Point mutations in a minibinder against human nicotinamide riboside kinase 1

The starting design was an 84-residue helical minibinder, modelled with its first two helices lying against the C-terminal helix and tail of human nicotinamide riboside kinase 1. All structures and binding outcomes described here were computed, and none came from an assay.

Target sequence: MKTFIIGISGVTNSGKTTLAKNLQKHLPNCSVISQDDFFKPESEIETDKNGFLQYDVLEALNMEKMMSAISCWMESARHSVVSTDQESAEEIPILIIEGFLLFNYKPLDTIWNRSYFLTIPYEECKRRRSTRVYQPPDSPGYFDGHVWPMYLKYRQEMQDITWEVVYLDGTKSEEDLFLQVYEDLIQELAKQKCLQVTA

Starting binder sequence: MPRRYSAEELIRAFLAFLRRFRRYRDPRLRRRMLELAHFFIRARSRRQLDVFAEFIEEVLRARSAEELLRLAARYIEALRRLNQ

Modelled complex:
Amino acid sequence: MKTFIIGISGVTNSGKTTLAKNLQKHLPNCSVISQDDFFKPESEIETDKNGFLQYDVLEALNMEKMMSAISCWMESARHSVVSTDQESAEEIPILIIEGFLLFNYKPLDTIWNRSYFLTIPYEECKRRRSTRVYQPPDSPGYFDGHVWPMYLKYRQEMQDITWEVVYLDGTKSEEDLFLQVYEDLIQELAKQKCLQVTA
Amino acid sequence: MPRRYSAEELIRAFLAFLRRFRRYRDPRLRRRMLELAHFFIRARSRRQLDVFAEFIEEVLRARSAEELLRLAARYIEALRRLNQ
Repeated sequence: MKTFIIGISGVTNSGKTTLAKNLQKHLPNCSVISQDDFFKPESEIETDKNGFLQYDVLEALNMEKMMSAISCWMESARHSVVSTDQESAEEIPILIIEGFLLFNYKPLDTIWNRSYFLTIPYEECKRRRSTRVYQPPDSPGYFDGHVWPMYLKYRQEMQDITWEVVYLDGTKSEEDLFLQVYEDLIQELAKQKCLQVTA
Repeated sequence: MPRRYSAEELIRAFLAFLRRFRRYRDPRLRRRMLELAHFFIRARSRRQLDVFAEFIEEVLRARSAEELLRLAARYIEALRRLNQ
């Protein structure tokens, strides 16, 4: 049974969620799992010695629950293909997983059929962050004291990955990013024999 | 004398088609392009692939956004009829 799993990661405020939603609208049998849905409650979030809430680390996320959601999707996809063998059941289930800490979590290292990483420059990232309302709100100095340093740490951890990641310019328009990725995905779906035209 | 495209040729031609529609920056073309892509990704029969091959040949001859719009509308309707 064949599935196609897409990772969309990148720096905060880079457009990951919008890209995932746009792709879902135009890919058949496509589901989205958002890492943001797996944050632990604020009461479980640690504060460092400088008073910064430690949200931008894997420890702030219930990754076990996220892995369970992914496994549940895989099991559901297996049953869907088998239970529709009387119809045209060649629609390969597609999953988009989007999140800001995906490619440093080793249990996910082997599942990706295609991986994308959205980047934006420091100044643009900081500017976008300042216009968004967070719960809890950012304390003074939070971006430079926690958000950006943890992003840089994530980028350093990514140096150890062994699979191809397509880097995207997150300053491009939503439409241009969508079309770029959509074109790449059609090519990858074909290459991995996930389109009927390749049979 | 057109010949049948291999799967690899069809994919390459379809990707070139997507890039051409992107260059026009016309929302009507983009909507039609995405409708055709939806059918292409889901194509299951030789008949459907033959319709795409014919469409791609006509797209290569088209010289304007309005011509592409007419072609796209015609081929979307043809593909819908095949799916009933």

On binder helix 1, Ala7 and Ile11 met target Val197, Leu15 lay against target Glu183, Ile186 and Gln187, and Arg19 and Arg22 formed salt bridges with target Glu183. On helix 2, Arg30 paired with target Glu175, Leu34 and Ala37 touched target Tyr182, and Ile41 sat among target Pro28, Ile186 and Leu195. Binder Arg42 and Arg44 paired with target Glu91 and Glu90, respectively. Each mutant was made from the current lead, the best design up to that point, and its mutations were kept only if it ranked higher.

For Ala7→Phe with Arg44→Gly, the predicted change in binding was a decrease. Phe7 touched target Cys194 instead of Val197. In the loop after helix 2, glycine gave up the arginine's salt bridge to target Glu90 and only grazed target Lys193, and the binder shifted. Losing the charge pair may have contributed, but neither mutation was tested alone.

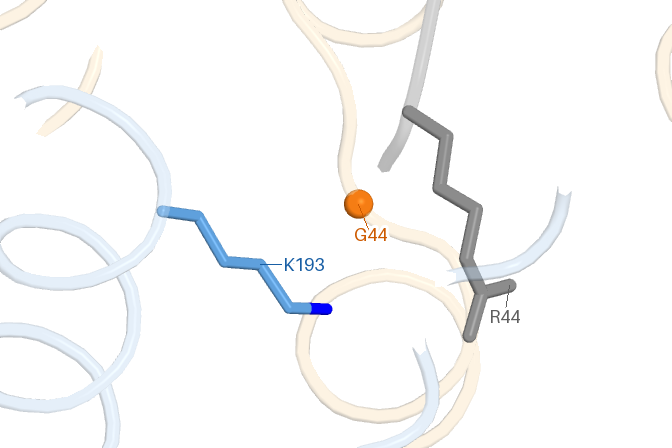
Arg44→Gly near target Lys193, with the old binder laid onto the new pose, the old side chain in gray, the new in orange and the target in blue. Each close-up shows one of several predicted models, with close polar atoms joined by dashes; the text counts only contacts that most of the models share.

As a variant of the current lead, Ala7→Arg with Leu15→Ala was predicted to be a weaker binder. Arg7 left target Val197 and hydrogen-bonded to the backbone of target Cys194 and Leu195. Ala15 still met target Gln187 but no longer reached target Glu183 or Ile186, and binder Arg22 lost its salt bridge. These losses may have outweighed the new bonds.

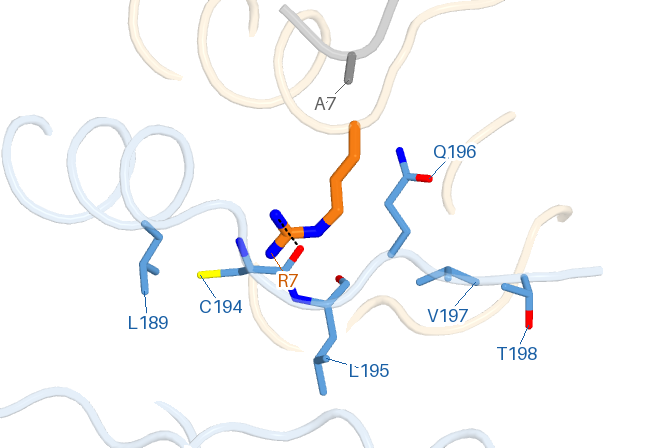
Ala7→Arg beside target Cys194, Leu195, Gln196 and Val197.

The mutant carrying Ile41→Leu outperformed the current lead in predicted binding and replaced it. This helix 2 residue kept its contacts with target Pro28 and Leu195 and exchanged target Ile186 for Tyr182. Leucine is the same size as isoleucine but branches farther from the backbone, which probably suited both the helix and this hydrophobic patch.

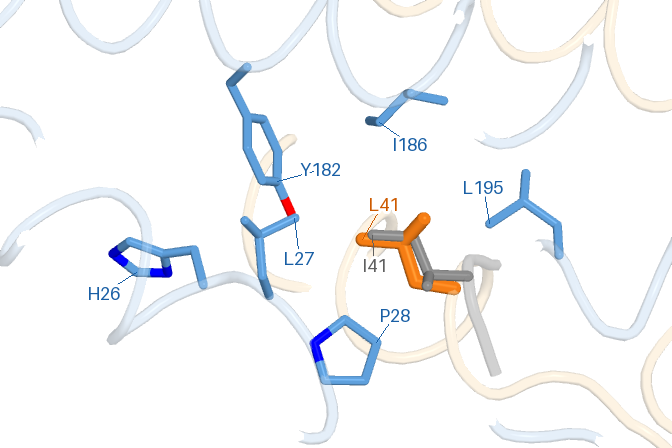
Ile41→Leu among target Pro28, Tyr182, Ile186 and Leu195.

The binder bearing His38→Trp was expected to hold the target less well than the current lead. On helix 2, histidine had no steady partner, whereas tryptophan reached target Leu27, Pro28, Ile94, Ile186 and Leu189. The binder shifted, however, and Ile11, Leu15 and Arg19 on its first helix lost contacts. Making room for the large ring apparently disturbed the fit elsewhere.

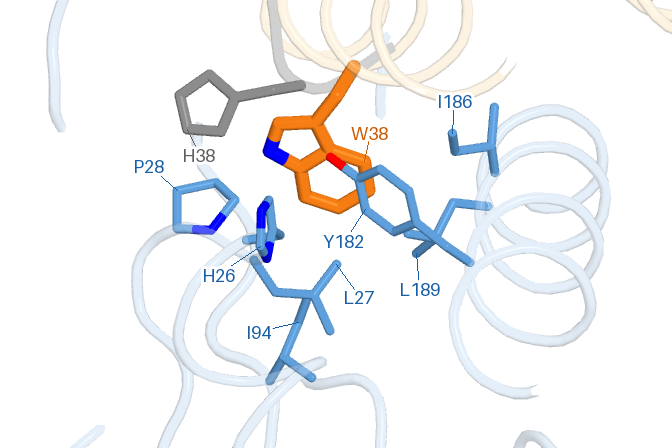
His38→Trp among target Leu27, Pro28, Ile94, Ile186 and Leu189, with the old binder laid onto the new pose.

Computed binding increased with Ala7→Pro, Leu34→Ile, Ala37→Gly and His38→Asn, and all four were carried forward. In a shifted pose, Pro7 lay against target Leu195 and Val197. Ile34 traded target His26 and Phe178 for Leu179, while Gly37 only brushed target Tyr182. Asn38 hydrogen-bonded to the backbone of target His26, and the backbones of binder residues 34 and 38 bonded to target Tyr182. Smaller side chains at 37 and 38 may have let helix 2 settle around the tyrosine, although no single mutation could be credited.

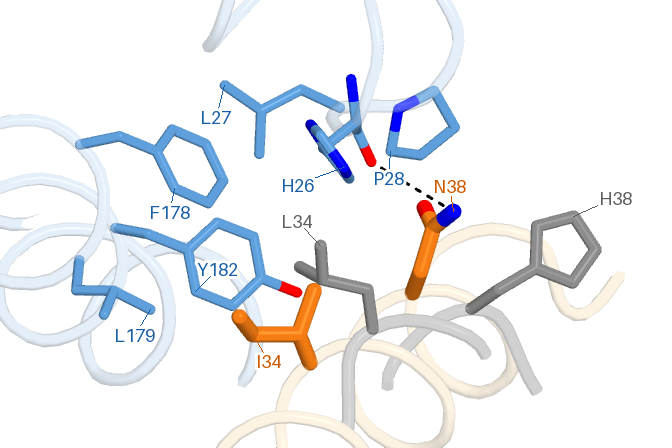
Leu34→Ile and His38→Asn beside target His26, Phe178, Leu179 and Tyr182.

Leu15→Ala alone gave a weaker predicted binder than the current lead. Leucine had rested against target Gln187 and Lys191, while alanine made no lasting contact. In this pose, helix 1 seemed to need the longer side chain to reach the target helix.

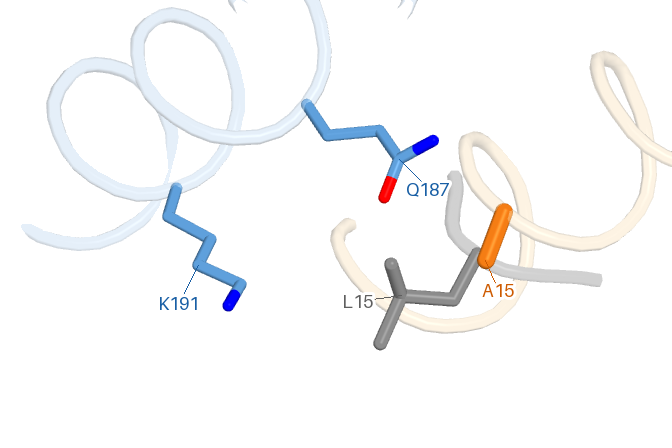
Leu15→Ala opposite target Gln187 and Lys191.

The Arg30→Asn mutant surpassed the current lead in modelled binding and took its place. Asparagine kept the helix 2 contact with target Leu179 but gave up a salt bridge to target Glu183, and binder Met33 moved from that glutamate to target Tyr182. The contacts did not clearly explain the gain, though an aromatic ring is a plausible partner for methionine.

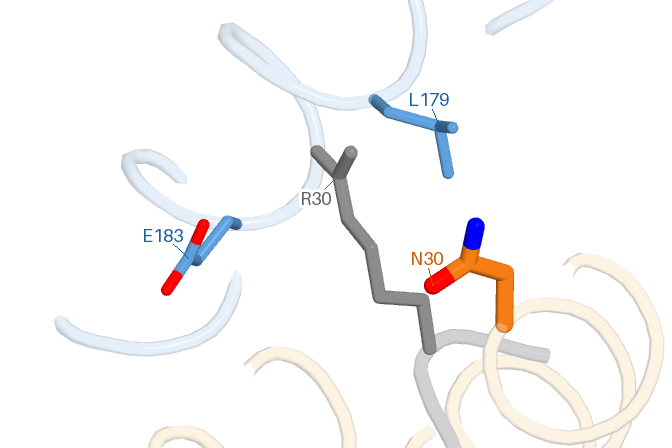
Arg30→Asn near target Leu179 and Glu183.

With Met33→Arg, the binder was predicted to stick less well than the current lead. Arginine left target Tyr182 for a salt bridge with target Glu183, against which binder Arg22 stopped packing. As at position 30, a helix 2 arginine paired with this glutamate fared worse than a neutral residue, perhaps because it competed with binder Arg22.

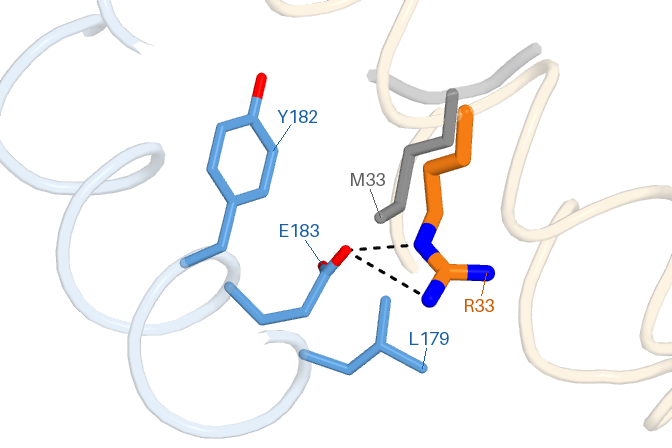
Met33→Arg near target Leu179, Tyr182 and Glu183.

Predicted binding fell sharply with Arg4→Trp, Phe14→His, Arg22→Gln and Ser45→Val. Replacing the arginines removed salt bridges to target Glu87 and Glu183, respectively. His14 kept target Ile186 but lost the phenylalanine's contact with target Ala190, and binder loop residue 45 remained peripheral. New salt bridges from binder Arg19 and Arg25 evidently did not compensate, but the cost could not be assigned to one mutation.

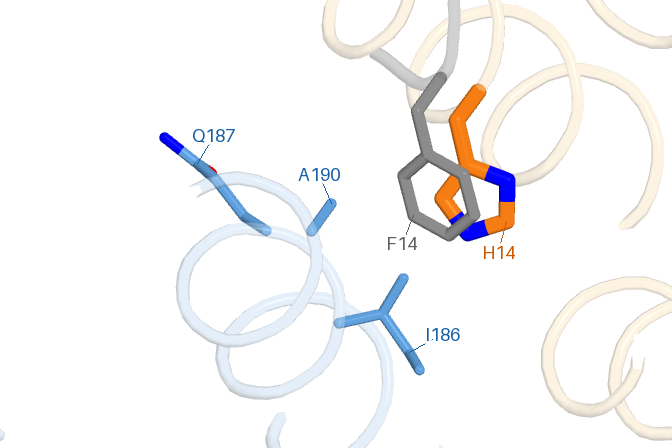
Phe14→His beside target Ile186, Gln187 and Ala190.

Relative to the current lead, Pro7→Arg with Ile11→Ala was a far weaker binder in the predictions. Proline had lain along the target's tail at Leu195 and Val197 to Ala199, whereas arginine sat close to the like charge of target Lys193. Ala11 touched target Ile186 instead of Lys191 and Cys194 as the binder moved. Charge repulsion and lost tail packing were both plausible causes.

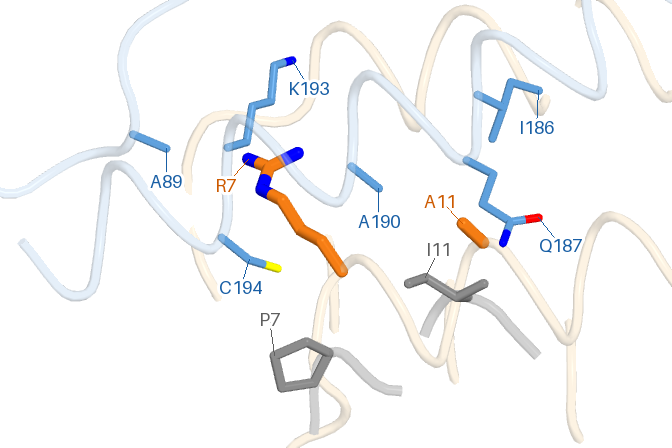
Pro7→Arg and Ile11→Ala near target Ile186, Ala190, Lys193 and Cys194, with the old binder laid onto the new pose.

The mutant carrying Arg46→His and Leu49→Ala fell far short of the current lead in computed binding. On helix 3, Arg46 had linked a target loop and the tail through hydrogen bonds to the backbones of target Glu87 and Thr198, but histidine touched only target Ser88. Ala49 lost the leucine's contact with target Lys193, and the pose changed, suggesting that one or both residues had helped to brace the binder.

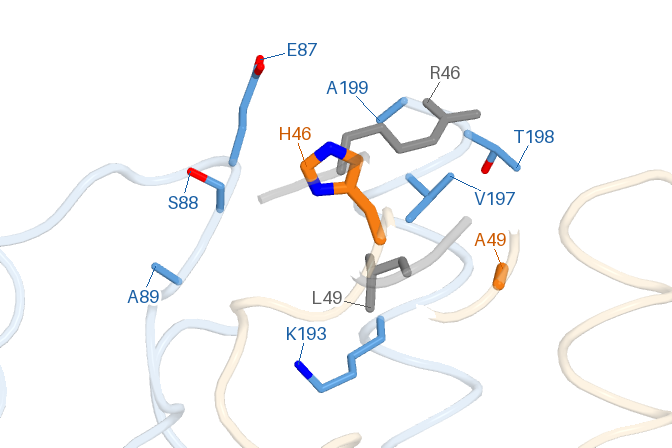
Arg46→His and Leu49→Ala near target Glu87, Ser88, Lys193 and Thr198.

The binder bearing Ile11→Gly and Leu15→Ala was predicted to hold the target slightly better than the current lead, and both mutations were kept. Gly11 lost target Lys191 and Cys194 and only skimmed the target helix, while residue 15 moved from target Gln187 to Glu183. The binder repositioned, bringing its Glu8 against target Lys191 and its Arg12 against target Gln187. Since Leu15→Ala had been unfavorable alone in an earlier lead, trimming both side chains may have allowed helix 1 to seat differently.

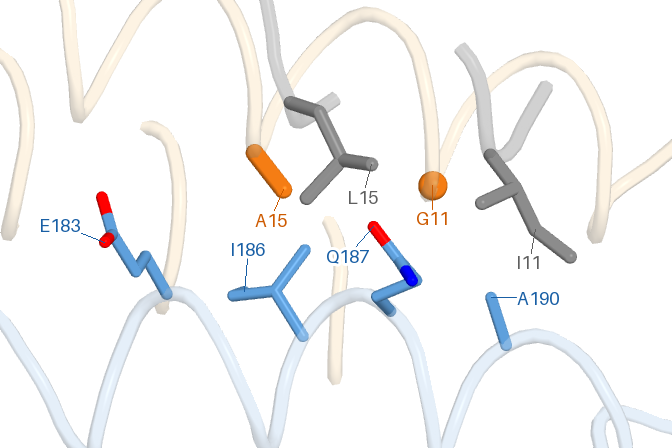
Ile11→Gly and Leu15→Ala opposite target Glu183, Ile186, Gln187 and Ala190, with the old binder laid onto the new pose.

For Arg12→His, predicted binding was essentially unchanged, and the current lead was retained. On helix 1, histidine hydrogen-bonded to target Gln187 where arginine had rested against it, apparently an even exchange.

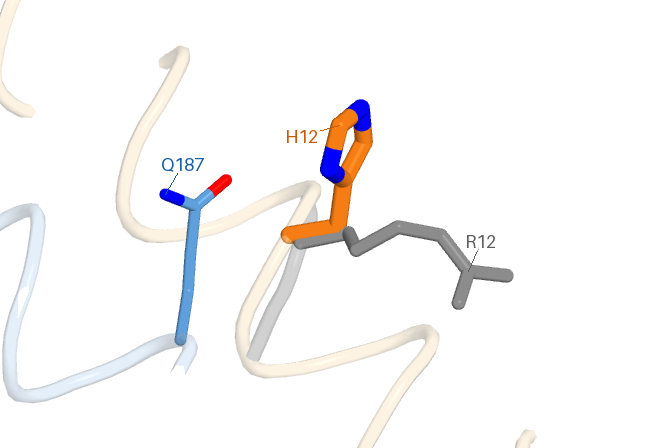
Arg12→His beside target Gln187.

The variant combining Pro7→Ala, Ala15→Arg, Arg42→Phe and Arg44→Thr was modelled as a much weaker binder than the current lead. In an altered pose, Ala7 lost target Lys193 and Arg15 hydrogen-bonded to target Gln187. Phe42 kept target Pro28 but lost the bond to the backbone of target His26. Thr44 touched only target Ala89, giving up bonds to the backbones of target Glu90 and Gln196. The lost hydrogen bonds may have mattered, but their effect was not isolated.

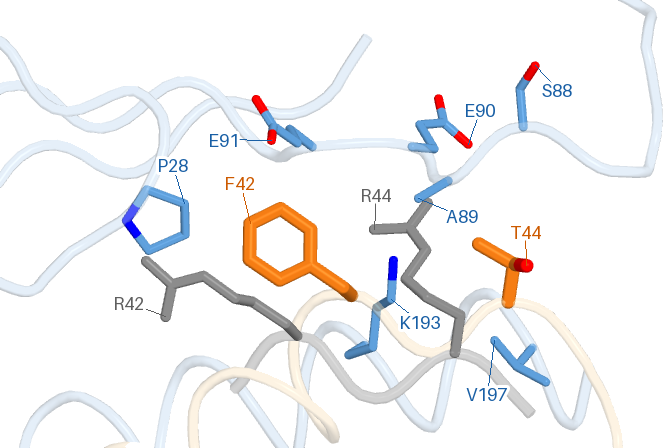
Arg44→Thr and Arg42→Phe near target Pro28, Ala89, Glu90 and Glu91.

The mutant carrying Pro7→Ala, Leu18→Ala, Gly37→Ala and Asn38→His underperformed the current lead in predicted binding. Ala7 exchanged target Leu195 for Cys194, Ala18 still met target Glu183, and Ala37 made fuller contact with target Tyr182 and Ile186. His38 lost the asparagine's hydrogen bonds to target His26 and Tyr182, and binder Ile34, Arg42 and Ala43 also lost hydrogen bonds. Disruption of this network was a likely, though unproven, cause.

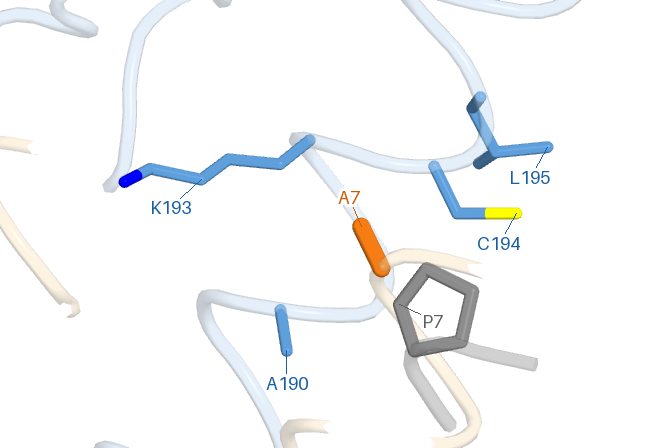
Pro7→Ala near target Lys193, Cys194 and Leu195.

The best design overall was therefore the lead obtained with Ile11→Gly and Leu15→Ala, which also carried Ala7→Pro, Arg30→Asn, Leu34→Ile, Ala37→Gly, His38→Asn and Ile41→Leu. It ranked far above the starting design in predicted binding, and its interface was modelled with confidence.

Final binder sequence: MPRRYSPEELGRAFAAFLRRFRRYRDPRLNRRMIELGNFFLRARSRRQLDVFAEFIEEVLRARSAEELLRLAARYIEALRRLNQ

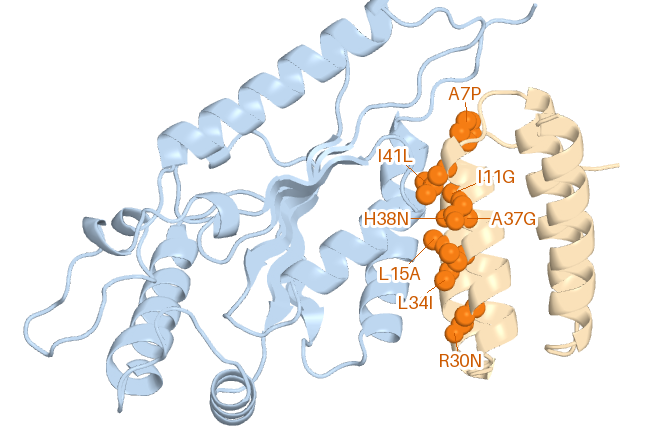
The whole final complex, with the target in pale blue, the binder in pale orange and side chains that differ from the start as orange spheres.

The predictions favored a binder whose second helix fitted closely around target His26, Pro28, Leu179 and Tyr182. Single mutations supported leucine at binder position 41, on the hydrophobic patch, and neutral residues over arginine at 30 and 33. Hydrophobic Ile34, small Gly37 and hydrogen-bonding Asn38 were favored as a group, together with Pro7 against the target's tail. Combined mutations also argued for keeping binder Phe14 and Leu49 for nonpolar contact, Arg22 for its salt bridge to target Glu183, and arginines at 42, 44 and 46, which bonded to target backbone in one pose or another. Small residues at 11 and 15 were slightly favored as a pair. The predictions disfavored shortening residue 15 alone, placing tryptophan at 38 and, less certainly, putting a positive charge at 7 near target Lys193.